# Minibinder recognition of a Mesorhizobium cupin domain-containing protein

The target is a cupin domain-containing protein from Mesorhizobium.

Target sequence: MDVLSDVLRAVRLTGAIYFDVDASSPWVGESPGTAEIAAAIMPEAEHIISFHAVMSGSCWAALGDDSVPPVRLNAGDVVVFPGGVPNVLSSSPGARGEPNMAMYYRPIDEHLPFAVIHGGRGDERTRFICGYLGCDARPFNPLLAALPAILCARKARRWKQLGYRPLSAGAGRGWQRAGGR

Starting minibinder: MSDKDKEIEKALEELEDALEDLIFNGYDNGYGNPEDEDDDAKKRRKKIHEPLLDDVNDALDKLQKALAKR

The two are predicted to dock like this:
């Protein structure tokens, strides 16, 4: 096998599923790592990338390990977890809860997006999409390994911070900015 | 900016555009269990969602090729 072919292995998306979440304050949405839910949501995928897109309202996003400060998301913003790591969305920064594992086991005939109503009786509402992208990335894929754990794309400045920054320098611009607001 | 850096930047812009389209225009496409997917859901998946996925995959392929050239 050509060594160059191994280095150039592509990441190819093979499918996607979506949850359409309507959340009323106060709320916390804990997402487990996608490896823990793969059998329920995309059993054929070799790897699962997760994301959240805010359709209306606002919220806060954070990594499950608290390694960066929570970032504010407004309508039109997207947060992506290329490694599918545990993460938190919430109405208040720093809020924590428990993953609701039952939400990932949907009836066979339910159409996408899977509807979810979440949260308390407060006046603030956030609508967002929780998305999962299946891909055929084998373990140790160099492209996936080079991506940061969290990427944030603002409506006005989508994705530009990935372009020409070497991730081997230990800092992805997007998630450091996302953590700092 | 070198020609290599410009190629990478262009590939990233195309990826951003394709991801935005998939995320904001593809989520309501009726994808489900293939064995139980009705005809309308199958049409939405093939007509709407699969082309959006293809665009993302095309952009990822361009990005991978640009990075491999160093």
């Amino acid at each position: 096998m050509d060594v160059l072919s191994d280095v150039l292995r592509a990441v190819r998306l093979t499918g996607a599923i979506y949850f359409d979440v309507d959340a009323s304050s106060p709320w916390v949405g804990e997402s487990p790592g996608t490896a823990e839910i793969a059998a329920a949501i995309m059993p054929e995928a070799e790897h699962i990338i997760s994301f959240h897109a805010v359709m209306s309202g606002s919220c806060w996003a954070a990594l499950g390990d608290d390694s960066v400060p929570p970032v504010r998301l407004n309508a039109g913003d997207v947060v992506v977890f290329p490694g599918g790591v545990p993460n938190v969305l919430s109405s208040s920064p720093g809020a924590r809860g428990e993953p609701n594992m039952a939400m990932y086991y949907r009836p066979i005939d339910e159409h996408l997006p899977f509807a979810v109503i979440h949260g308390g009786r407060g006046d603030e509402r956030t609508r967002f999409i929780c998305g999962y992208l299946g891909c055929d990335a084998r373990p140790f894929n160099p492209l996936l390994a080079a991506l940061p754990a969290i990427l944030c794309a603002r409506k006005a400045r989508r994705w530009k911070q990935l372009g020409y920054r070497p991730l081997s320098a230990g800092a992805g611009r997007g998630w450091q900015r996302a953590g700092g607001r | 900016m070198s020609d290599k850096d410009k190629e990478i930047e262009k590939a990233l812009e195309e990826l951003e555009d394709a991801l935005e389209d998939l995320i904001f225009n593809g989520y309501d496409n009726g994808y489900g269990n293939p064995e139980d997917e009705d005809d309308d859901a199958k049409k939405r998946r093939k007509k709407i969602h699969e082309p959006l996925l293809d665009d993302v995959n095309d952009a990822l392929d361009k990005l991978q090729k640009a990075l491999a050239k160093r």

All structures and outcomes here are computed predictions, untested by experiment.

## Variant 1

Asn29Ile + His49Trp + Leu53Phe alters three binder residues. Asn29, in the first helix, grazes target Leu112. In the second helix, His49 meets target Ala16 and hydrogen-bonds to Tyr18, while Leu53 rests against target Leu13.

On assessment, the variant is predicted to underperform the parent sequence, here the starting design. It cannot be placed reliably on the target. Tryptophan may disturb the bond to Tyr18, but the three effects cannot be separated.

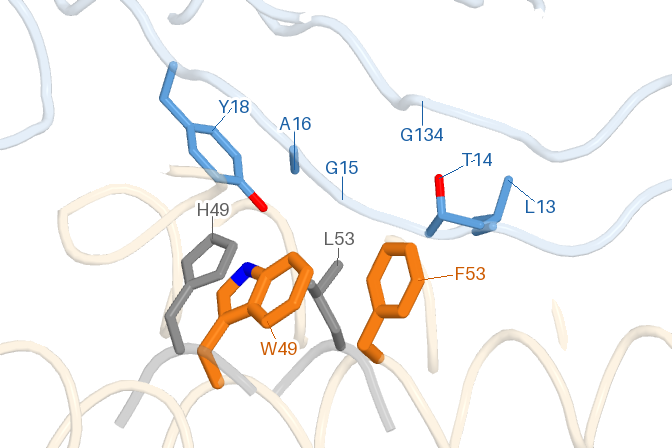
Leu53Phe and His49Trp near target Leu13, Ala16 and Tyr18, with old side chains gray, new ones orange and target residues blue. The close-ups each come from a single predicted structure, whose polar contacts are dashed; only those that persist from model to model count as bonds in the text.

## Variant 2

In Glu9Asp + Phe24Asp + His49Leu, Glu9 has no lasting partner, first-helix Phe24 covers target Ala53, Met55 and Val78, and His49 supplies the bond to target Tyr18.

By the model's reckoning, this is a weaker binder than the parent, with an uncertain pose. Aspartate plausibly suits that hydrophobic patch poorly, and a leucine side chain cannot hydrogen-bond.

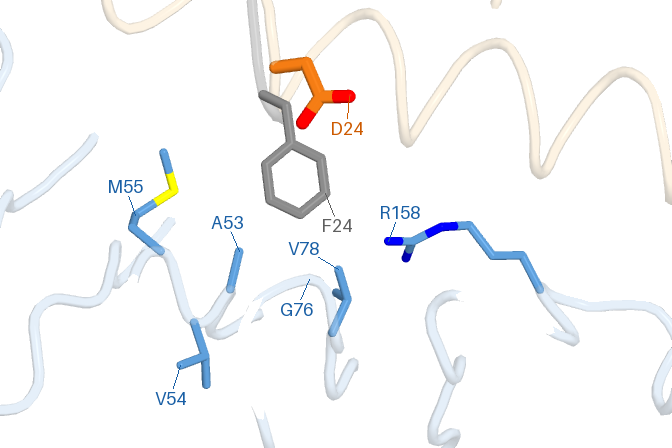
Phe24Asp, overlaid on the parent pose, near target Ala53, Met55 and Val78.

## Variant 3

Leu12Phe + Leu53Gln + Val56His changes Leu12, which makes no regular target contact, and two second-helix residues that lean on target Leu13.

With these mutations, predicted affinity falls, and no dependable pose emerges. Surrounding a target leucine with more polar side chains probably sacrifices hydrophobic packing.

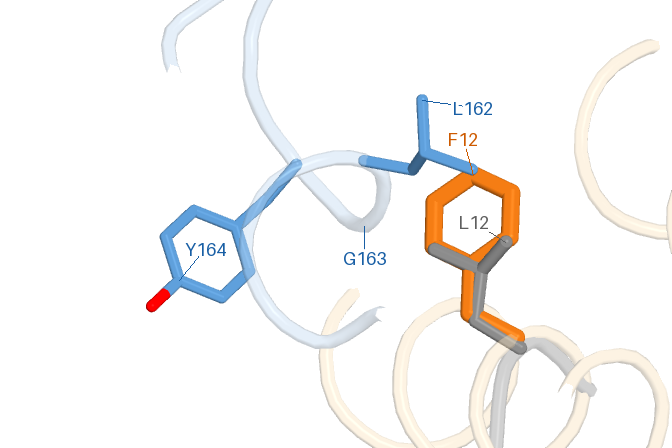
Leu12Phe, overlaid on the parent pose, near target Leu162 and Tyr164.

## Variant 4

Of the sites in Glu16Asp + Leu60Val + Ala68Val, only Leu60, in the second helix, consistently touches the target, at Val11.

The variant is predicted to underperform the parent, and its placement is unresolved. Valine has less reach than leucine, and all three replacements are poorer helix formers, so packing or helix stability could suffer.

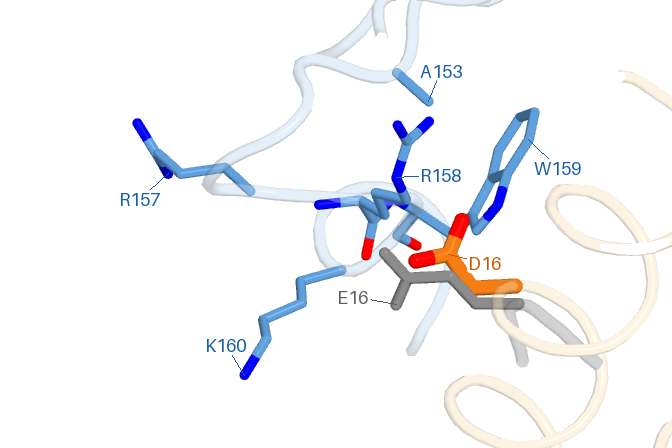
Glu16Asp, overlaid on the parent pose, near target Ala153, Arg157 and Arg158.

## Variant 5

Ala41Glu + Leu53Phe modifies the second helix, where Ala41 brushes target His111 and Leu53 meets target Leu13.

The model rates this a weaker binder than the parent and finds no trustworthy arrangement. The contacts do not reveal whether the added charge, the ring or their combination is responsible.

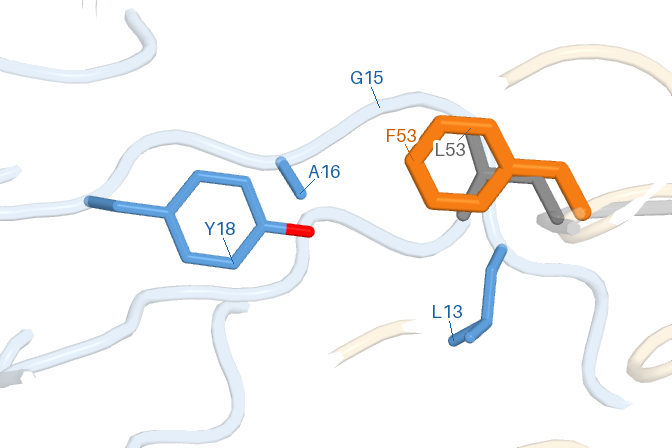
Leu53Phe, overlaid on the parent pose, near target Leu13, Gly15 and Ala16.

## Variant 6

Ile8Glu + Gly30Asn + Gly32Val replaces a first-helix isoleucine and both glycines of the connecting loop. Only Gly30 reaches the target, lightly, at His111 and Leu112.

Affinity is expected to decrease relative to the parent, and the binding mode is unclear. The loop may need backbone angles that glycine adopts easily, or Ile8 may support the binder's fold.

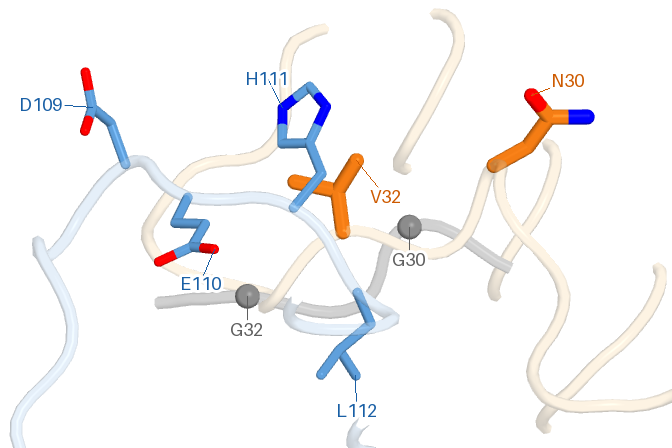
Gly32Val and Gly30Asn, overlaid on the parent pose, near target His111 and Leu112.

## Variant 7

In Tyr31Phe + Asn57Arg + Leu67Tyr, loop residue Tyr31 skims target Ala16, Ile17, His111 and Leu112, and Leu67 has no regular partner. Second-helix Asn57 lies against target Arg12 and hydrogen-bonds to the Leu13 backbone.

This variant is computed to underperform the parent, without a credible pose. Arginine at 57 could lose the short backbone bond while bringing positive charge close to target Arg12.

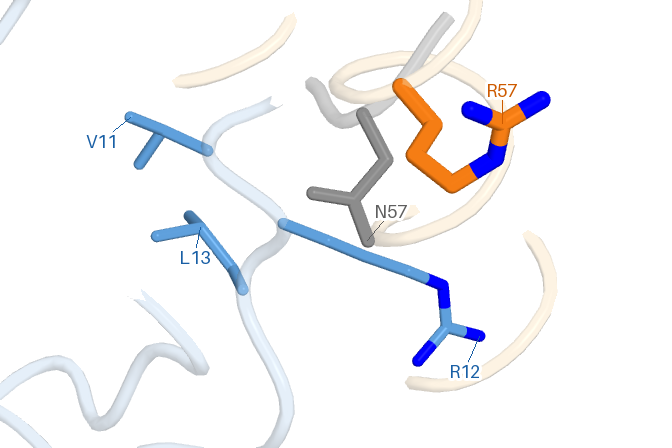
Asn57Arg, overlaid on the parent pose, near target Val11, Arg12 and Leu13.

## Variant 8

Leu22Pro + Ala68Leu changes Leu22, in marginal contact with target Tyr18 and Leu133, and Ala68, which has no steady partner near the binder's C-terminus.

By the model's estimate, binding is weaker than the parent's, and the complex is poorly defined. Proline lacks a backbone amide hydrogen and may distort the first helix.

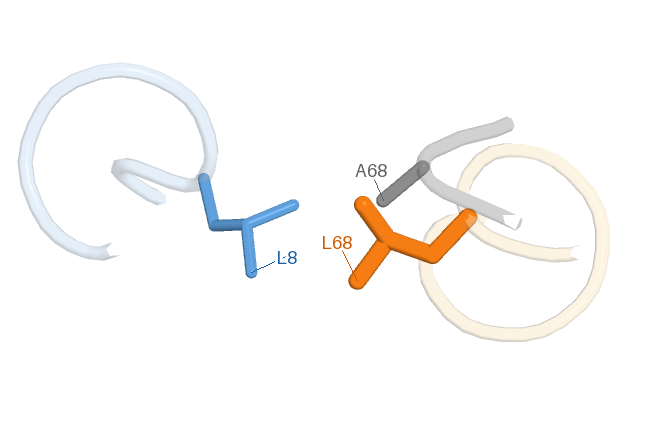
Ala68Leu, overlaid on the parent pose, near target Leu8.

## Variant 9

Glu20Asp + Tyr27Met affects the first helix. Glu20 makes no persistent contact, whereas Tyr27 nestles among target Tyr18, Met55, Pro113 and Ile129.

Predicted affinity drops below the parent's, with no reliable pose. Flexible methionine may fill this site less well than a flat ring bearing a hydroxyl.

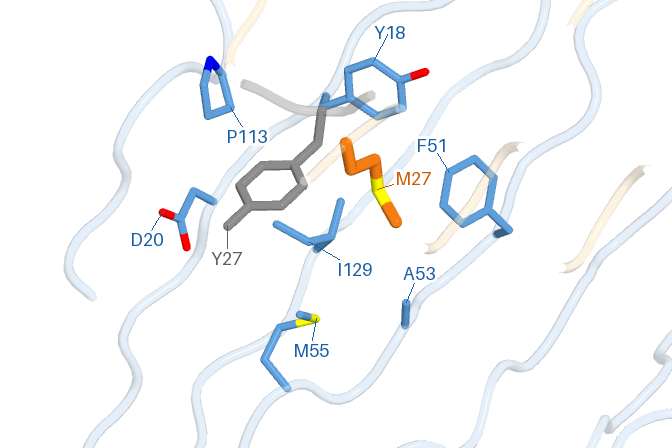
Tyr27Met among target Tyr18, Asp20, Met55, Pro113 and Ile129.

## Variant 10

In Glu16Asp + Gly30Tyr + Arg44Asn, Glu16 has no regular partner. Gly30 and second-helix Arg44 graze target His111, and Gly30 also brushes Leu112.

The variant is expected to underperform the parent, and its position is uncertain. Such light contacts explain little, although Glu16Asp and the loss of Gly30 each recur from earlier variants.

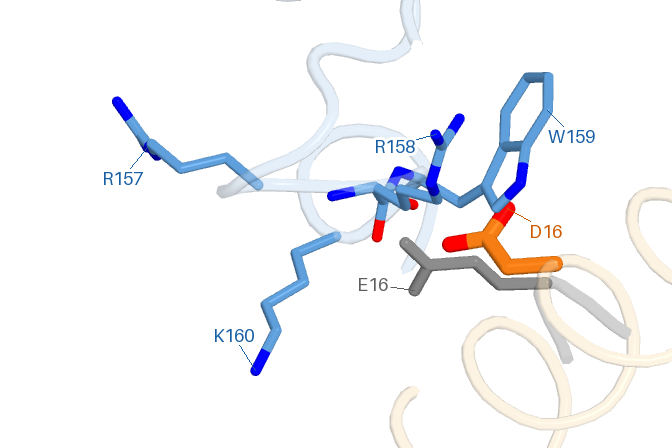
Glu16Asp, overlaid on the parent pose, near target Arg157, Arg158 and Lys160.

## Variant 11

Asp36Glu + Leu60Val lengthens a loop residue lying against target Ile108 and shortens the leucine beside target Val11.

The model judges this a weaker binder than the parent and cannot settle its pose. Together with variant 4, this suggests that position 60 needs leucine's reach, though neither isolates the mutation.

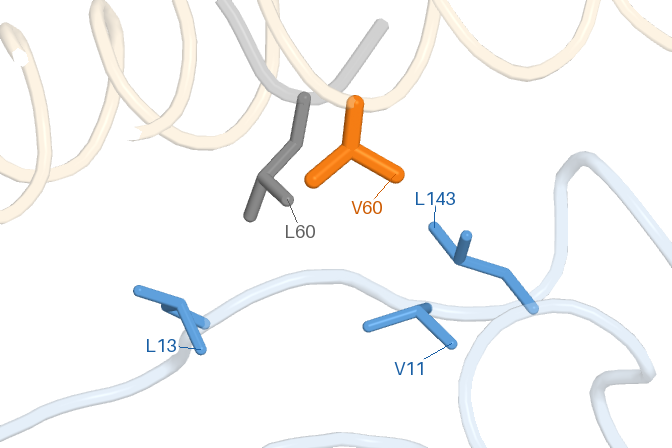
Leu60Val near target Val11, Leu13 and Leu143.

## Variant 12

In Asn25Glu + Leu53Phe + Gln64Arg, first-helix Asn25 has no lasting partner, Leu53 meets target Leu13, and Gln64, late in the second helix, touches target Leu8.

With these mutations, predicted affinity rises greatly, and the variant becomes the parent sequence.

Phe53 spans target Leu13, Thr14 and Gly15. Arg64 hydrogen-bonds to the backbone of target Leu8 and also lies along Arg9, Ala10 and Leu143. Glu25 remains unengaged. The pose shifts: binder Tyr27 hydrogen-bonds to target Asp20, the Ile23 backbone bonds to target Tyr18, and Glu16 reaches target Leu151. Binder Phe24 leaves target Met55, and His49 stops resting against Tyr18.

The broader ring and longer arginine plausibly grip this stretch of target better. Yet Phe53 also appears in variants 1 and 5, so its effect seems to depend on context, and the credit belongs to the combination.

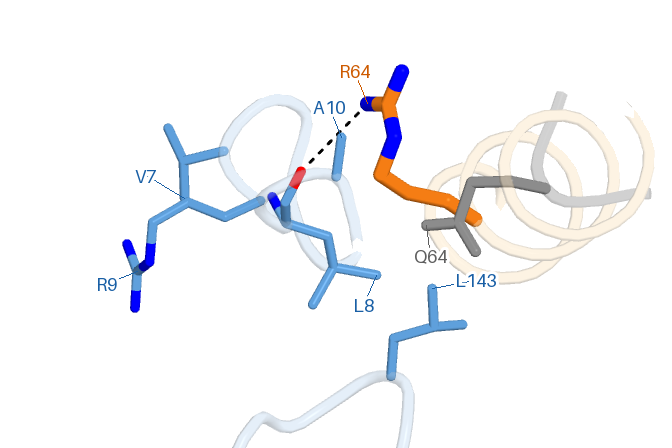
Gln64Arg beside target Leu8, Arg9, Ala10 and Leu143.

## Variant 13

Tyr27Trp + Leu63Asp alters both helices. Tyr27 sits against target Tyr18, Pro113 and Ile129, hydrogen-bonding to Asp20 and, through its backbone, to Tyr18. Leu63 rests on target Leu143 and Leu147.

The variant is predicted to underperform the new parent by a wide margin. In a shifted pose, Trp27 keeps its neighbors and adds target Met55 but loses both hydrogen bonds, while Asp63 hardly reaches the leucines. Extra ring area apparently cannot offset the lost bonds and a charge facing hydrophobic surface.

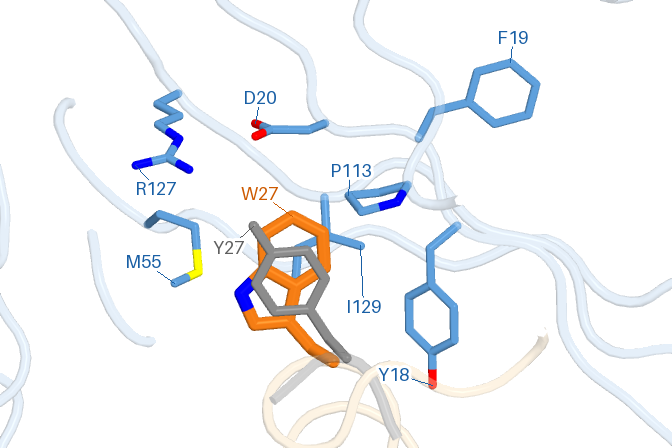
Tyr27Trp among target Tyr18, Asp20, Met55 and Pro113.

## Variant 14

In Glu20Ala + Ala68Glu, binder Glu20 now forms a salt bridge with target Arg158, while Ala68 skims target Leu4, Ser5 and Leu8.

By the model's reckoning, this is a stronger binder than the parent, which it replaces.

Ala20 still touches Arg158, without the salt bridge. Glu68 lies against target Leu8 and hydrogen-bonds to its backbone. Binder Glu13 gains contact with target Arg157, and Glu16 with Cys152 and Ala153. Alanine may let the first helix settle closer while glutamate secures the second helix's end, but their shares are unknown.

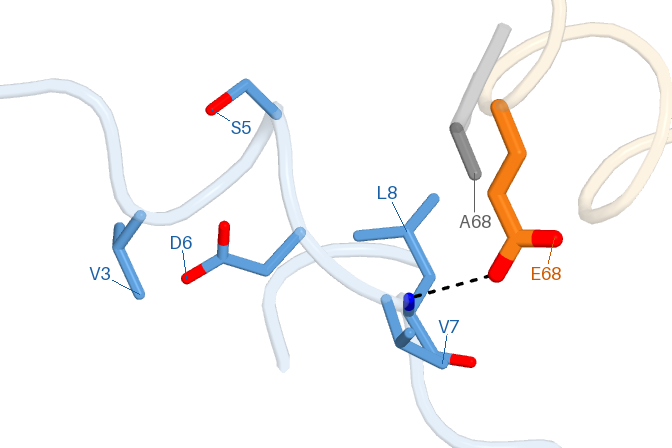
Ala68Glu near target Ser5, Val7 and Leu8.

## Variant 15

Glu16Ala + Asp28Gly + Leu60Ala trims three side chains. Glu16 runs along target Leu151, Cys152 and Ala153 and pairs with Arg157. Asp28 grazes target Arg173, and Leu60 covers target Val11 and Leu13.

Affinity is expected to fall relative to the parent. Ala16 retains only Leu151 and Ala153, Gly28 disengages, and Ala60 merely brushes target Leu143. As the pose moves, binder Asp21 forms a salt bridge with Arg157, while Glu16 and Asp17 lose theirs. The new pairing probably cannot repay these losses and the reduced packing at 60.

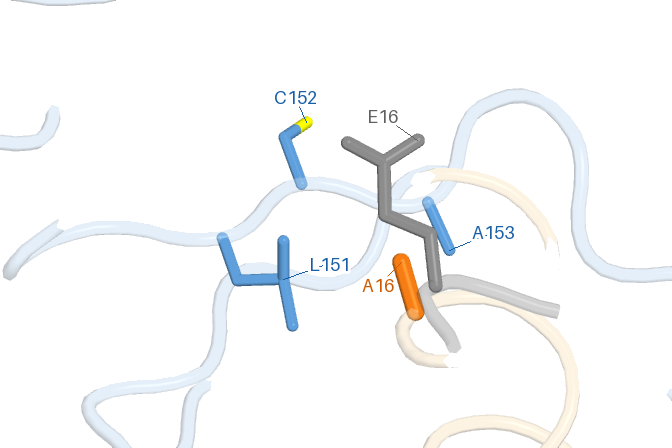
Glu16Ala near target Leu151, Cys152 and Ala153, with the parent overlaid on the new pose.

## Variant 16

In Ala20Glu + Asp21Tyr + Arg64Glu, Ala20 touches target Arg158, Asp21 has no steady partner, and Arg64 stretches across target Leu8, Arg9, Ala10 and Leu143.

The variant is computed to underperform the parent. Glu64 keeps only Leu143, and Tyr21 finds no partner. Glu20 meets target Val78 and Ala153 without recovering its salt bridge, while binder Glu16 loses Cys152 and Ala153, and Leu12 loses target Leu151. This fits a preference for a small residue at 20 and arginine's reach at 64.

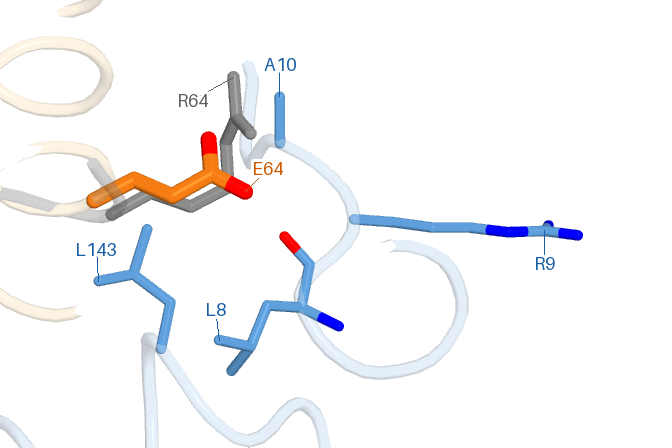
Arg64Glu beside target Leu8, Arg9, Ala10 and Leu143.

## Variant 17

Asp17Gln + Ile23Lys + Phe24Met alters the first helix. Asp17 pairs with target Arg157 and touches Arg158, Ile23 meets target Phe51, and Phe24 fits among target Ala53, Met55, Gly76, Val78, Ile129 and Trp175.

The model rates this a far weaker binder than the parent, with no convincing pose. Removing a salt bridge, placing lysine against hydrophobic surface and losing the ring could each contribute.

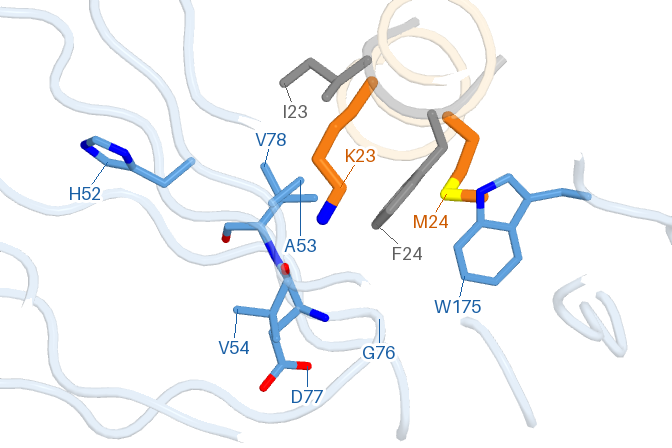
Phe24Met and Ile23Lys, overlaid on the parent pose, near target Ala53, Val78 and Trp175.

## What the target favors

The best design is variant 14, carrying Glu20Ala + Asn25Glu + Leu53Phe + Gln64Arg + Ala68Glu. It is predicted to bind far better than the starting design, through a confidently modelled interface.

Final sequence: MSDKDKEIEKALEELEDALADLIFEGYDNGYGNPEDEDDDAKKRRKKIHEPLFDDVNDALDKLRKALEKR

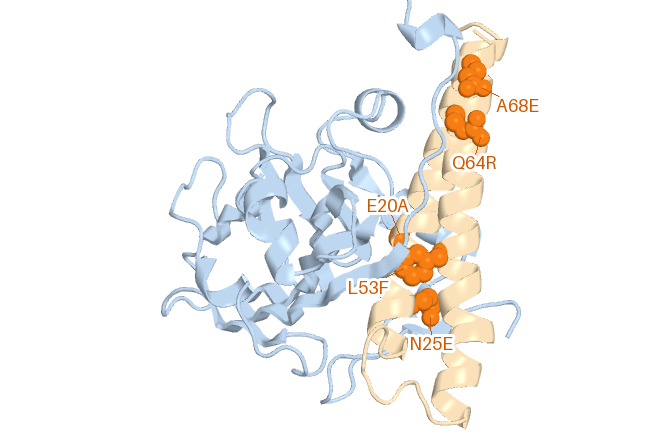
The final complex, with the target pale blue, the binder pale orange and side chains differing from the start shown as orange spheres.

Because mutations come in groups, preferences at single positions remain inferences. On the binder's first helix, the predictions favor hydrophobic Ile23 and aromatic Phe24 against the target's strands, with Tyr27 offering both a ring and a hydrogen bond to target Asp20. Acidic Glu16 and Asp17 complement target Arg157, beside a small residue at binder position 20.

On the second helix, they favor hydrophobic Phe53, Val56 and Leu60 around target Val11 and Leu13, and Leu63 against target Leu143 and Leu147. Asn57 and Glu68 supply hydrogen bonds to the target backbone, while long Arg64 follows target Leu8 to Ala10.

The predictions argue against charges facing the hydrophobic patches, shorter side chains at binder positions 16 and 60, and replacing the aromatic residues at 24 and 27. More tentatively, they discourage proline in the first helix and substitution of the loop glycines.